Scientist: The target is a DUF982 domain-containing protein from the Rhizobium/Agrobacterium group, possibly just one domain of it, and the binder is a 64-residue helical minibinder.

Target: MERDNLHIFSPVIISLGDANPDRTISSVEEAAEELLTEWPIDDGDRYYEAVKACLDCITSNADPDFARTAFVQAAEEAGMSIKGDIFRHL

Starting binder: SLREYLKEAYEKFKDLPKEEIIKIAEESGDPEAVEILKKIAEKSGTEGAILYLALKAYEKEKKQ

Modelled complex:
Amino acid sequence: MERDNLHIFSPVIISLGDANPDRTISSVEEAAEELLTEWPIDDGDRYYEAVKACLDCITSNADPDFARTAFVQAAEEAGMSIKGDIFRHL
Amino acid sequence: SLREYLKEAYEKFKDLPKEEIIKIAEESGDPEAVEILKKIAEKSGTEGAILYLALKAYEKEKKQ
């Protein structure tokens, strides 16, 4: 039970632009899929860090919120809009 | 580019069973990679394995 569903974090809504539907990302696994398949930029320090953060969570059970934070920073670097930032603490 | 490494790994491995991905890592001769991929296979789908392999290839290129 624990292994399949423990990488859940507070949802993040990302938007690539008006032509694309918004995406709700609520797990490390969903964030990883976005980084692998539909990322809008070729390189970025935050992009790289988000990939590492997702892997750290999967391999070492690090806090999923750390991966969420890194993913949000990567999305902002890529020019995506972040919506529904309900539980963001700096 | 990082995205190219990630996309290439995704296309290569997305249809492979986890066991085949681990076998490929064993052939590379990197026992640390094999241990990490086995952990990923226990905890996650193939997305984690693909991320790891692509990141490792990307970092190796950056060392040059």
């Amino acid at each position: 039970m624990e292994r399949d569903n423990l990488h859940i974090f507070s949802p993040v809504i990302i938007s690539l632009g008006d032509a694309n539907p918004d995406r709700t990302i609520s797990s490390v696994e969903e964030a990883a899929e976005e980084l692998l398949t539909e990322w809008p930029i070729d390189d970025g320090d935050r992009y790289y860090e988000a990939v590492k953060a997702c892997l750290d969570c999967i391999t070492s059970n690090a806090d999923p919120d750390f991966a969420r934070t890194a993913f949000v920073q990567a999305a902002e670097e890529a020019g995506m809009s972040i919506k529904g930032d309900i539980f963001r603490h700096l | 580019s990082l995205r190219e490494y990630l996309k290439e790994a995704y296309e290569k491995f997305k249809d492979l069973p986890k066991e085949e991905i681990i076998k490929i890592a064993e052939e590379s001769g990197d026992p640390e990679a094999v241990e990490i991929l086995k952990k990923i296979a226990e905890k996650s789908g193939t997305e984690g394995a693909i991320l790891y392999l692509a990141l490792k290839a990307y970092e190796k290129e950056k060392k040059q």

Where is the site?

Colleague: It spans a helical face of the target, including L36, Y47, Y48, V51, L55 and I58, and the loop around D42. All structures and binding outcomes here come from computation, not measurement. Each trial mutates the template, meaning the best binder so far.

Scientist: The first trial combines E11K, L51I and L55I. Binder E11 has no steady contact, while both helix 4 leucines rest on target V51 and L55. True or false: predicted binding weakens.

Colleague: True, it weakens. The isoleucines keep those contacts, but I51 loses target A32 and I55 loses target Y48. Branching near the backbone may fit this surface less well.

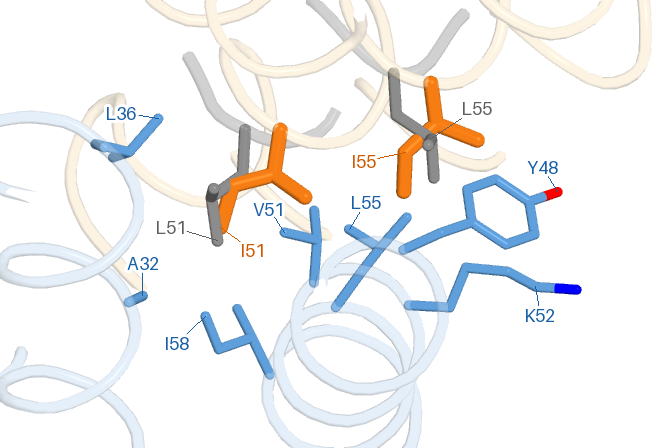
L51I and L55I near target A32, Y48, V51 and L55, with old side chains gray, new ones orange and target residues blue. Only one of the repeated predictions is pictured each time, with dashes for its possible hydrogen bonds; the text goes by what most predictions agree on, which may be fewer bonds.

Scientist: Binder R3, in helix 1, lies against target W39, I41 and Y47 and forms a salt bridge with D42. Binder G48 grazes target L55 and I58. How does R3D with G48I compare with the template?

Colleague: It probably underperforms by far, and no reliable pose emerges. Aspartate could repel target D42, though the added bulk at binder position 48 may also matter.

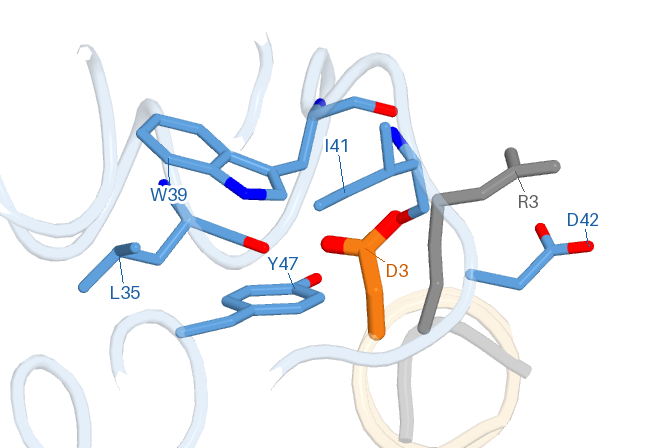
R3D overlaid on the template's pose, near target W39, D42 and Y47.

Scientist: What's the predicted outcome of K39V, K43R and E47I? Both helix 3 lysines brush target T59, and binder E47 sits near the like-charged target E33.

Colleague: An improvement, making this the new template. Binder R43 hydrogen-bonds to the backbone of target I58, I47 packs against target A32, E33 and L36, and V39 makes no steady contact. Replacing repulsion with packing plausibly helps, as may the new bond.

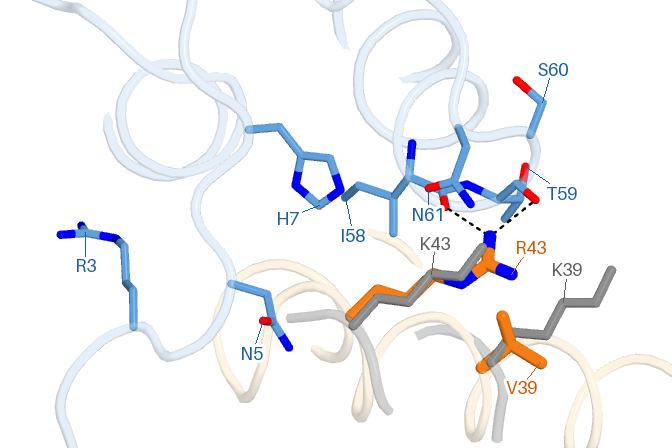
K43R and K39V near target I58, T59 and N61.

Scientist: Next come L2E, R3M and L55A. Binder L2 and R3 hold the target's D42 loop and Y47, and binder L55 covers target Y48, V51 and L55. Would you estimate that binding strengthens, weakens or holds?

Colleague: It weakens greatly, by this estimate, with no dependable pose. The mutations put an acid beside an acidic loop, remove the salt bridge partner and shrink a hydrophobic contact. Any could be responsible.

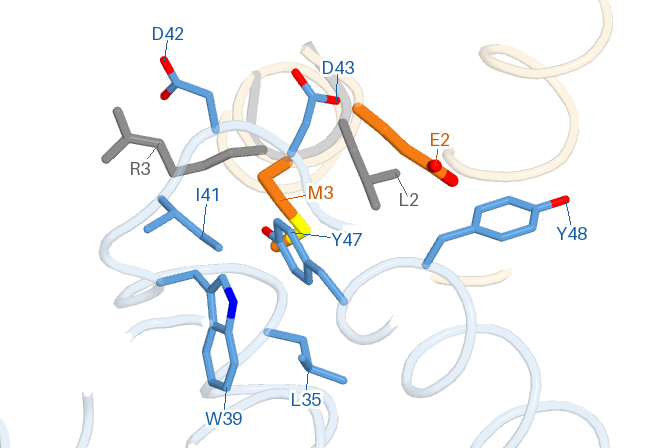
R3M and L2E overlaid on the template's pose, near target D42, D43 and Y47.

Scientist: Is predicted binding diminished with L2I, V34I and R43K? Binder L2 rests on target Y47 and Y48, V34 has no steady partner, and R43 bonds to target I58.

Colleague: Yes, diminished. Binder I2 keeps leucine's contacts and I34 stays off the interface, but K43 only skims the target. The lost backbone bond is the likeliest cause, suggesting that positive charge alone is not enough there.

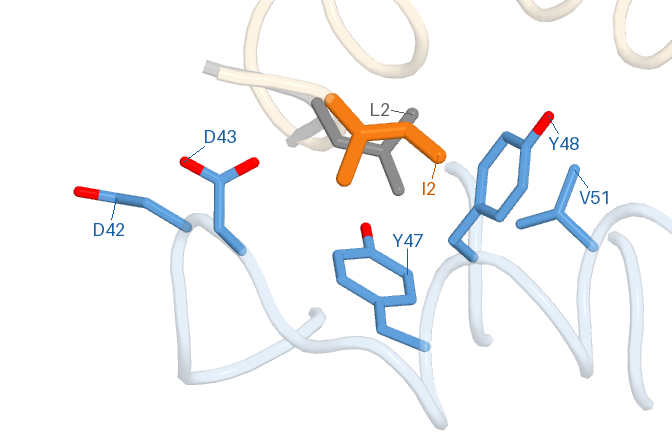
L2I near target D42, Y47 and Y48.

Scientist: Binder K7 just reaches target L36, and G48 still grazes target L55 and I58. What is the predicted net effect of K7R and G48M?

Colleague: A net gain, and both enter the template. Binder R7 hydrogen-bonds to the backbone of target T37 and W39, while M48 nestles among target V28, E29, C54, L55 and I58. Flexible methionine seems to fill space that glycine leaves empty, though the credit can't be divided.

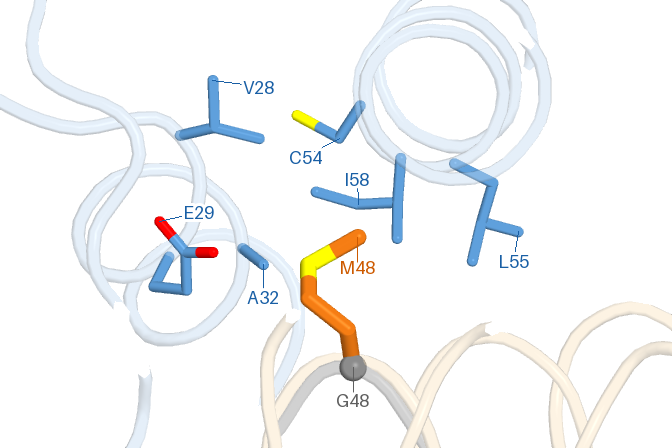
G48M among target V28, E29, C54, L55 and I58.

Scientist: Now R3V and K18Y. Binder R3 bonds to target W39, P40 and D42, while K18 brushes target E2. True or false: predicted binding weakens.

Colleague: True. Binder V3 still touches target W39, I41 and Y47, but the hydrogen bonds and salt bridge vanish, and Y18 finds no steady partner. Packing alone probably cannot replace arginine's polar grip.

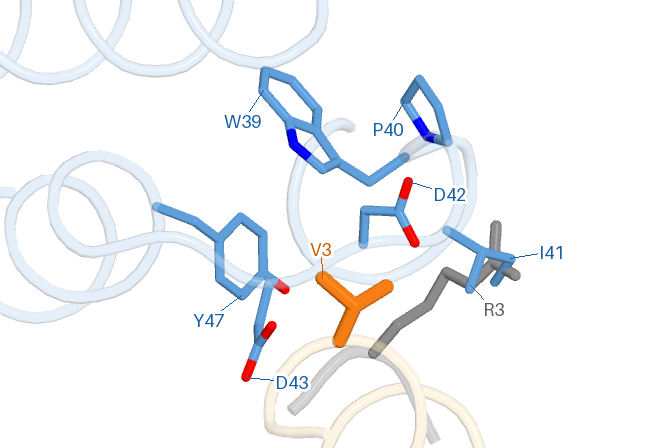
R3V near target W39, I41, D42 and Y47.

Scientist: Evaluate L6Q, I36T and T46P against the template. Binder L6 sits on target L36 and Y47, I36 skims target T59, and T46 makes a backbone hydrogen bond with target D4.

Colleague: The variant probably underperforms. Binder Q6 and T36 keep the same neighbors, but P46 loses the bond, and L2 loses its bonds to the target loop. Proline's lack of an amide hydrogen may matter, as may polar glutamine on a greasy patch.

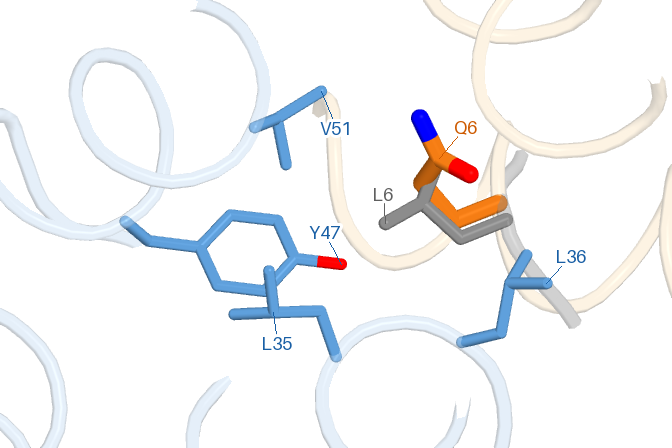
L6Q near target L36 and Y47.

Scientist: Binder S44 hydrogen-bonds to target N5 and E29, and Y52 leans on target L55. What's the predicted outcome of S44K with Y52W?

Colleague: A large reduction, leaving no trustworthy pose. Both replacements are bigger, so crowding is plausible, even though lysine's charge might seem to suit target E29.

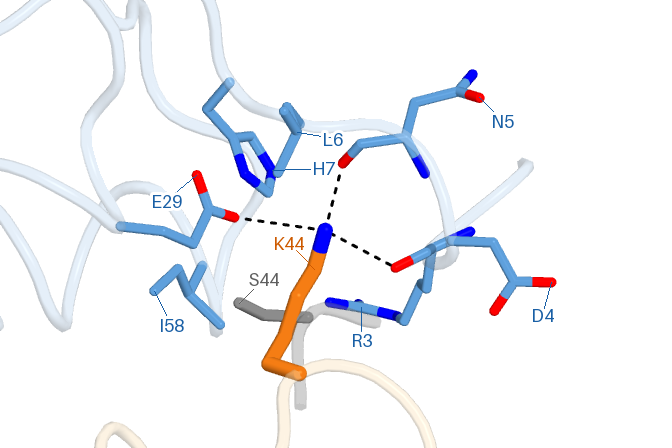
S44K near target N5, E29 and I58.

Scientist: What's your estimate for I36F, R43F and L51F? Binder I36 skims target T59, R43 bonds to target N5, I58 and T59, and L51 meets target L36, V51 and L55.

Colleague: Binding weakens sharply, by this estimate, and the pose is uncertain. Phenylalanine cannot supply arginine's side-chain hydrogen bonds, and its ring may be too large at binder position 51.

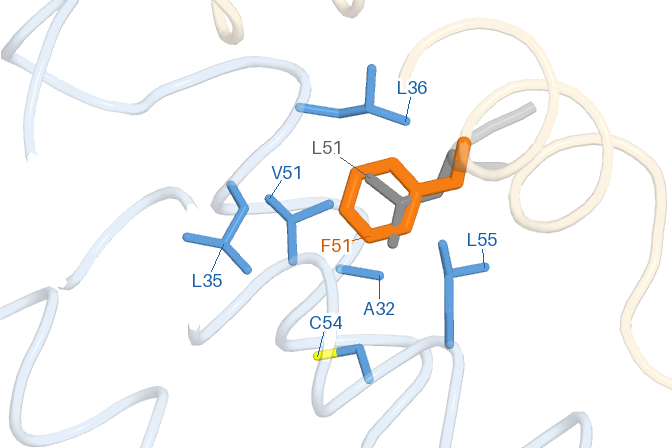
L51F near target L36, V51 and L55.

Scientist: Is predicted binding diminished with T46Y and E59I? Binder T46 bonds to target D4, and E59 to target Y48.

Colleague: Yes, severely, with no convincing pose. Isoleucine cannot replace glutamate's hydrogen bond, and tyrosine may crowd the target's N-terminal loop. The trial doesn't separate the two.

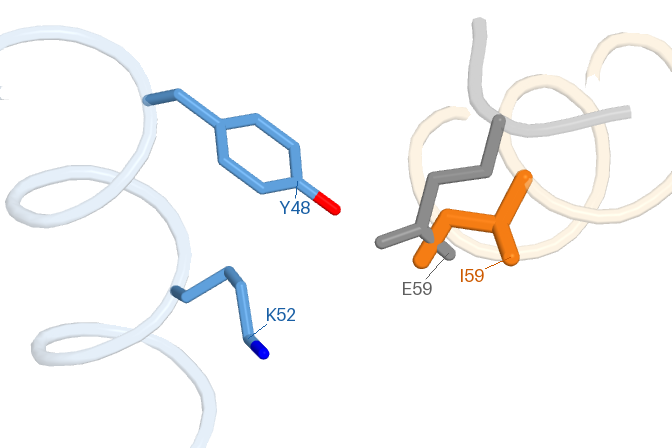
E59I near target Y48 and K52.

Scientist: Binder R7 bonds to target T37 and W39, and Y58 lies against target Y48. What is the predicted net effect of R7Y and Y58P?

Colleague: A large net loss. Binder Y7 merely rests on target T37, P58 has no steady contact, and R3 loses its bonds to target W39 and P40. The loop's bonding network appears to loosen, and proline may also distort helix 4.

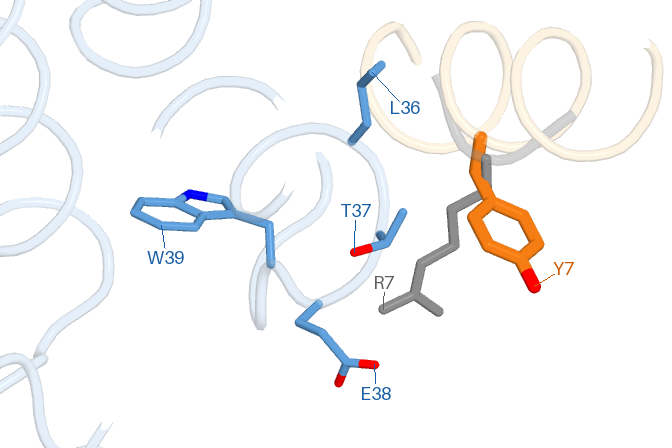
R7Y near target T37 and W39.

Scientist: Take R7S, at that same loop-binding arginine, with G45L, in a binder loop that grazes target D4. True or false: predicted binding weakens.

Colleague: True, and greatly. Binder L45 gains contacts with target E29 and I58, but S7 hardly reaches the target, and R3 again loses those bonds. The two arginines may work together, although losing glycine could also strain the turn.

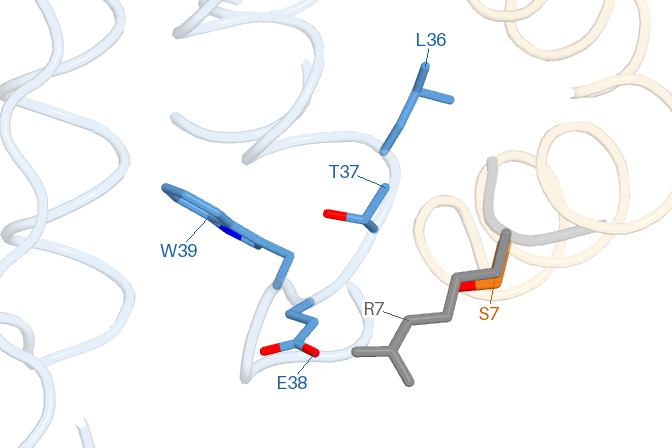
R7S near target L36, T37 and W39.

Scientist: Evaluate L2N with E19L. Binder L2 makes backbone bonds with target D42 and D43 and covers Y47 and Y48, while binder E19 has no steady contact.

Colleague: It probably falls far short of the template. Binder N2 hydrogen-bonds to target D43 but loses both tyrosines and the D42 bond, and L19 stays off the interface. Hydrophobic packing at position 2 likely holds the binder's tip in place.

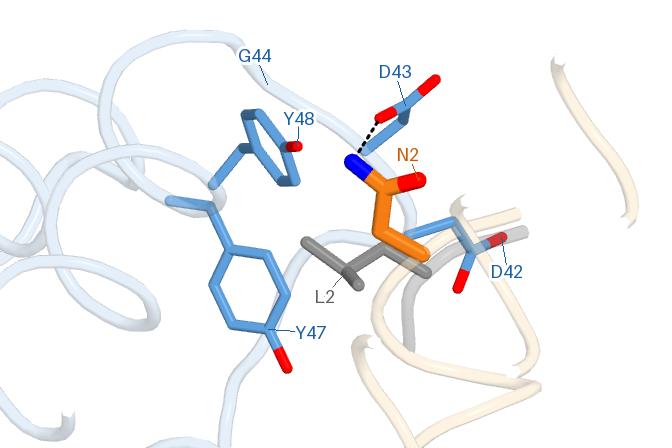
L2N near target D42, D43, Y47 and Y48.

Scientist: What's the predicted outcome of L2T, R3M and I50W? Binder L2 and R3 grip the target's D42 loop and Y47, and I50 rests on target L36.

Colleague: A steep reduction. Binder T2 has no steady contact, M3 touches target L36, D42 and Y47 without bonding, and W50 only brushes target L36. Losing the loop anchor is a likely cause.

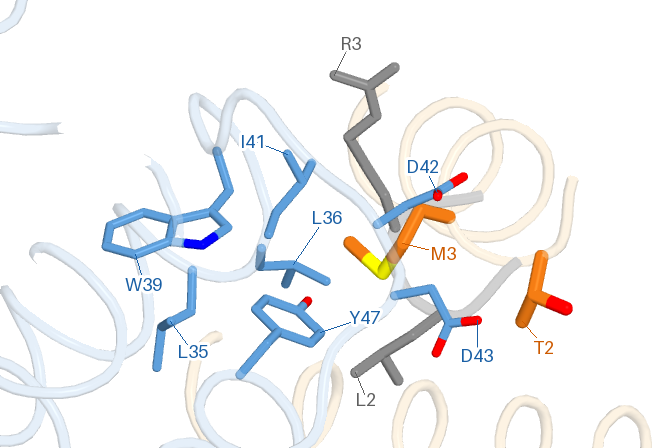
R3M and L2T near target L36, D42 and Y47.

Scientist: Binder E19, in helix 2, and K62, in helix 4, both lack steady target contacts. What's your estimate for E19A with K62L?

Colleague: Binding strengthens, by this estimate, so both are kept. Neither new residue contacts the target steadily, so the contacts don't explain the gain.

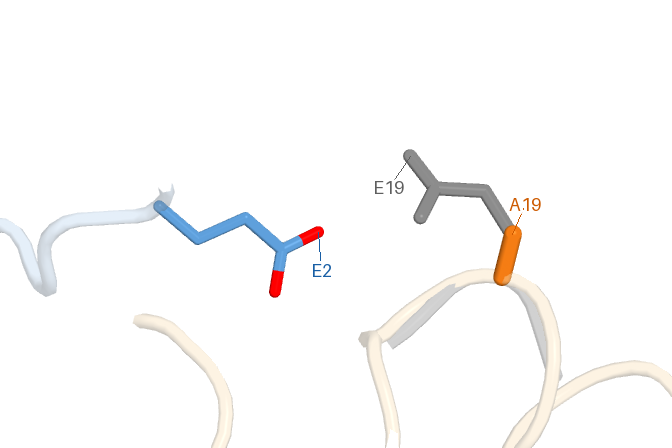
E19A with target E2.

Scientist: Which design comes out best overall?

Colleague: That one, carrying K7R, E19A, K39V, K43R, E47I, G48M and K62L. It is predicted to bind far better than the start, with a confidently modelled interface.

Final binder: SLREYLREAYEKFKDLPKAEIIKIAEESGDPEAVEILKVIAERSGTIMAILYLALKAYEKELKQ

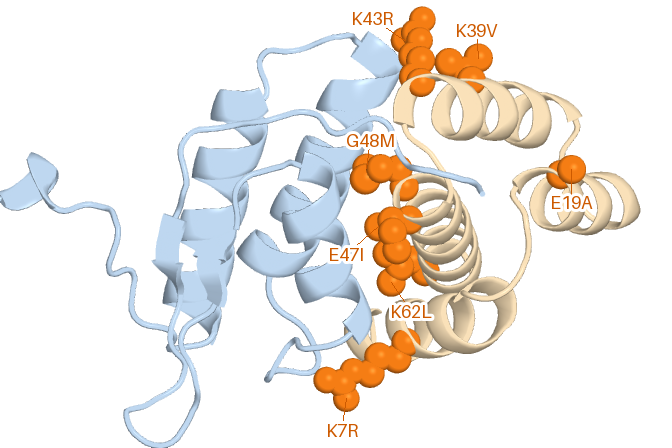
The final complex, with the target pale blue, the binder pale orange and side chains that differ from the start as orange spheres.

Scientist: So what does this target want from a binder?

Colleague: The predictions favor a hydrophobic center with polar anchors around it. At the target's T37 to D43 stretch, they favor leucine at binder position 2, covering the target's tyrosines, and arginines at 3 and 7, bonding to the loop's backbone, with a salt bridge from 3 to target D42.

On the target's helical face, they favor aliphatic side chains at binder positions 6, 47 and 50, methionine at 48, and leucines at 51 and 55. At the edges, they favor binder R43 bonding to target I58 and T59, small polar S44 and T46 beside the target's N-terminal loop, and E59 paired with target Y48.

They argue against acids facing target E33 or D42, polar residues at binder position 2, removing those arginines, prolines in helix 4, and extra bulk at 44, 46 or 50 to 52. Every trial combines mutations, so each single-position preference is an inference.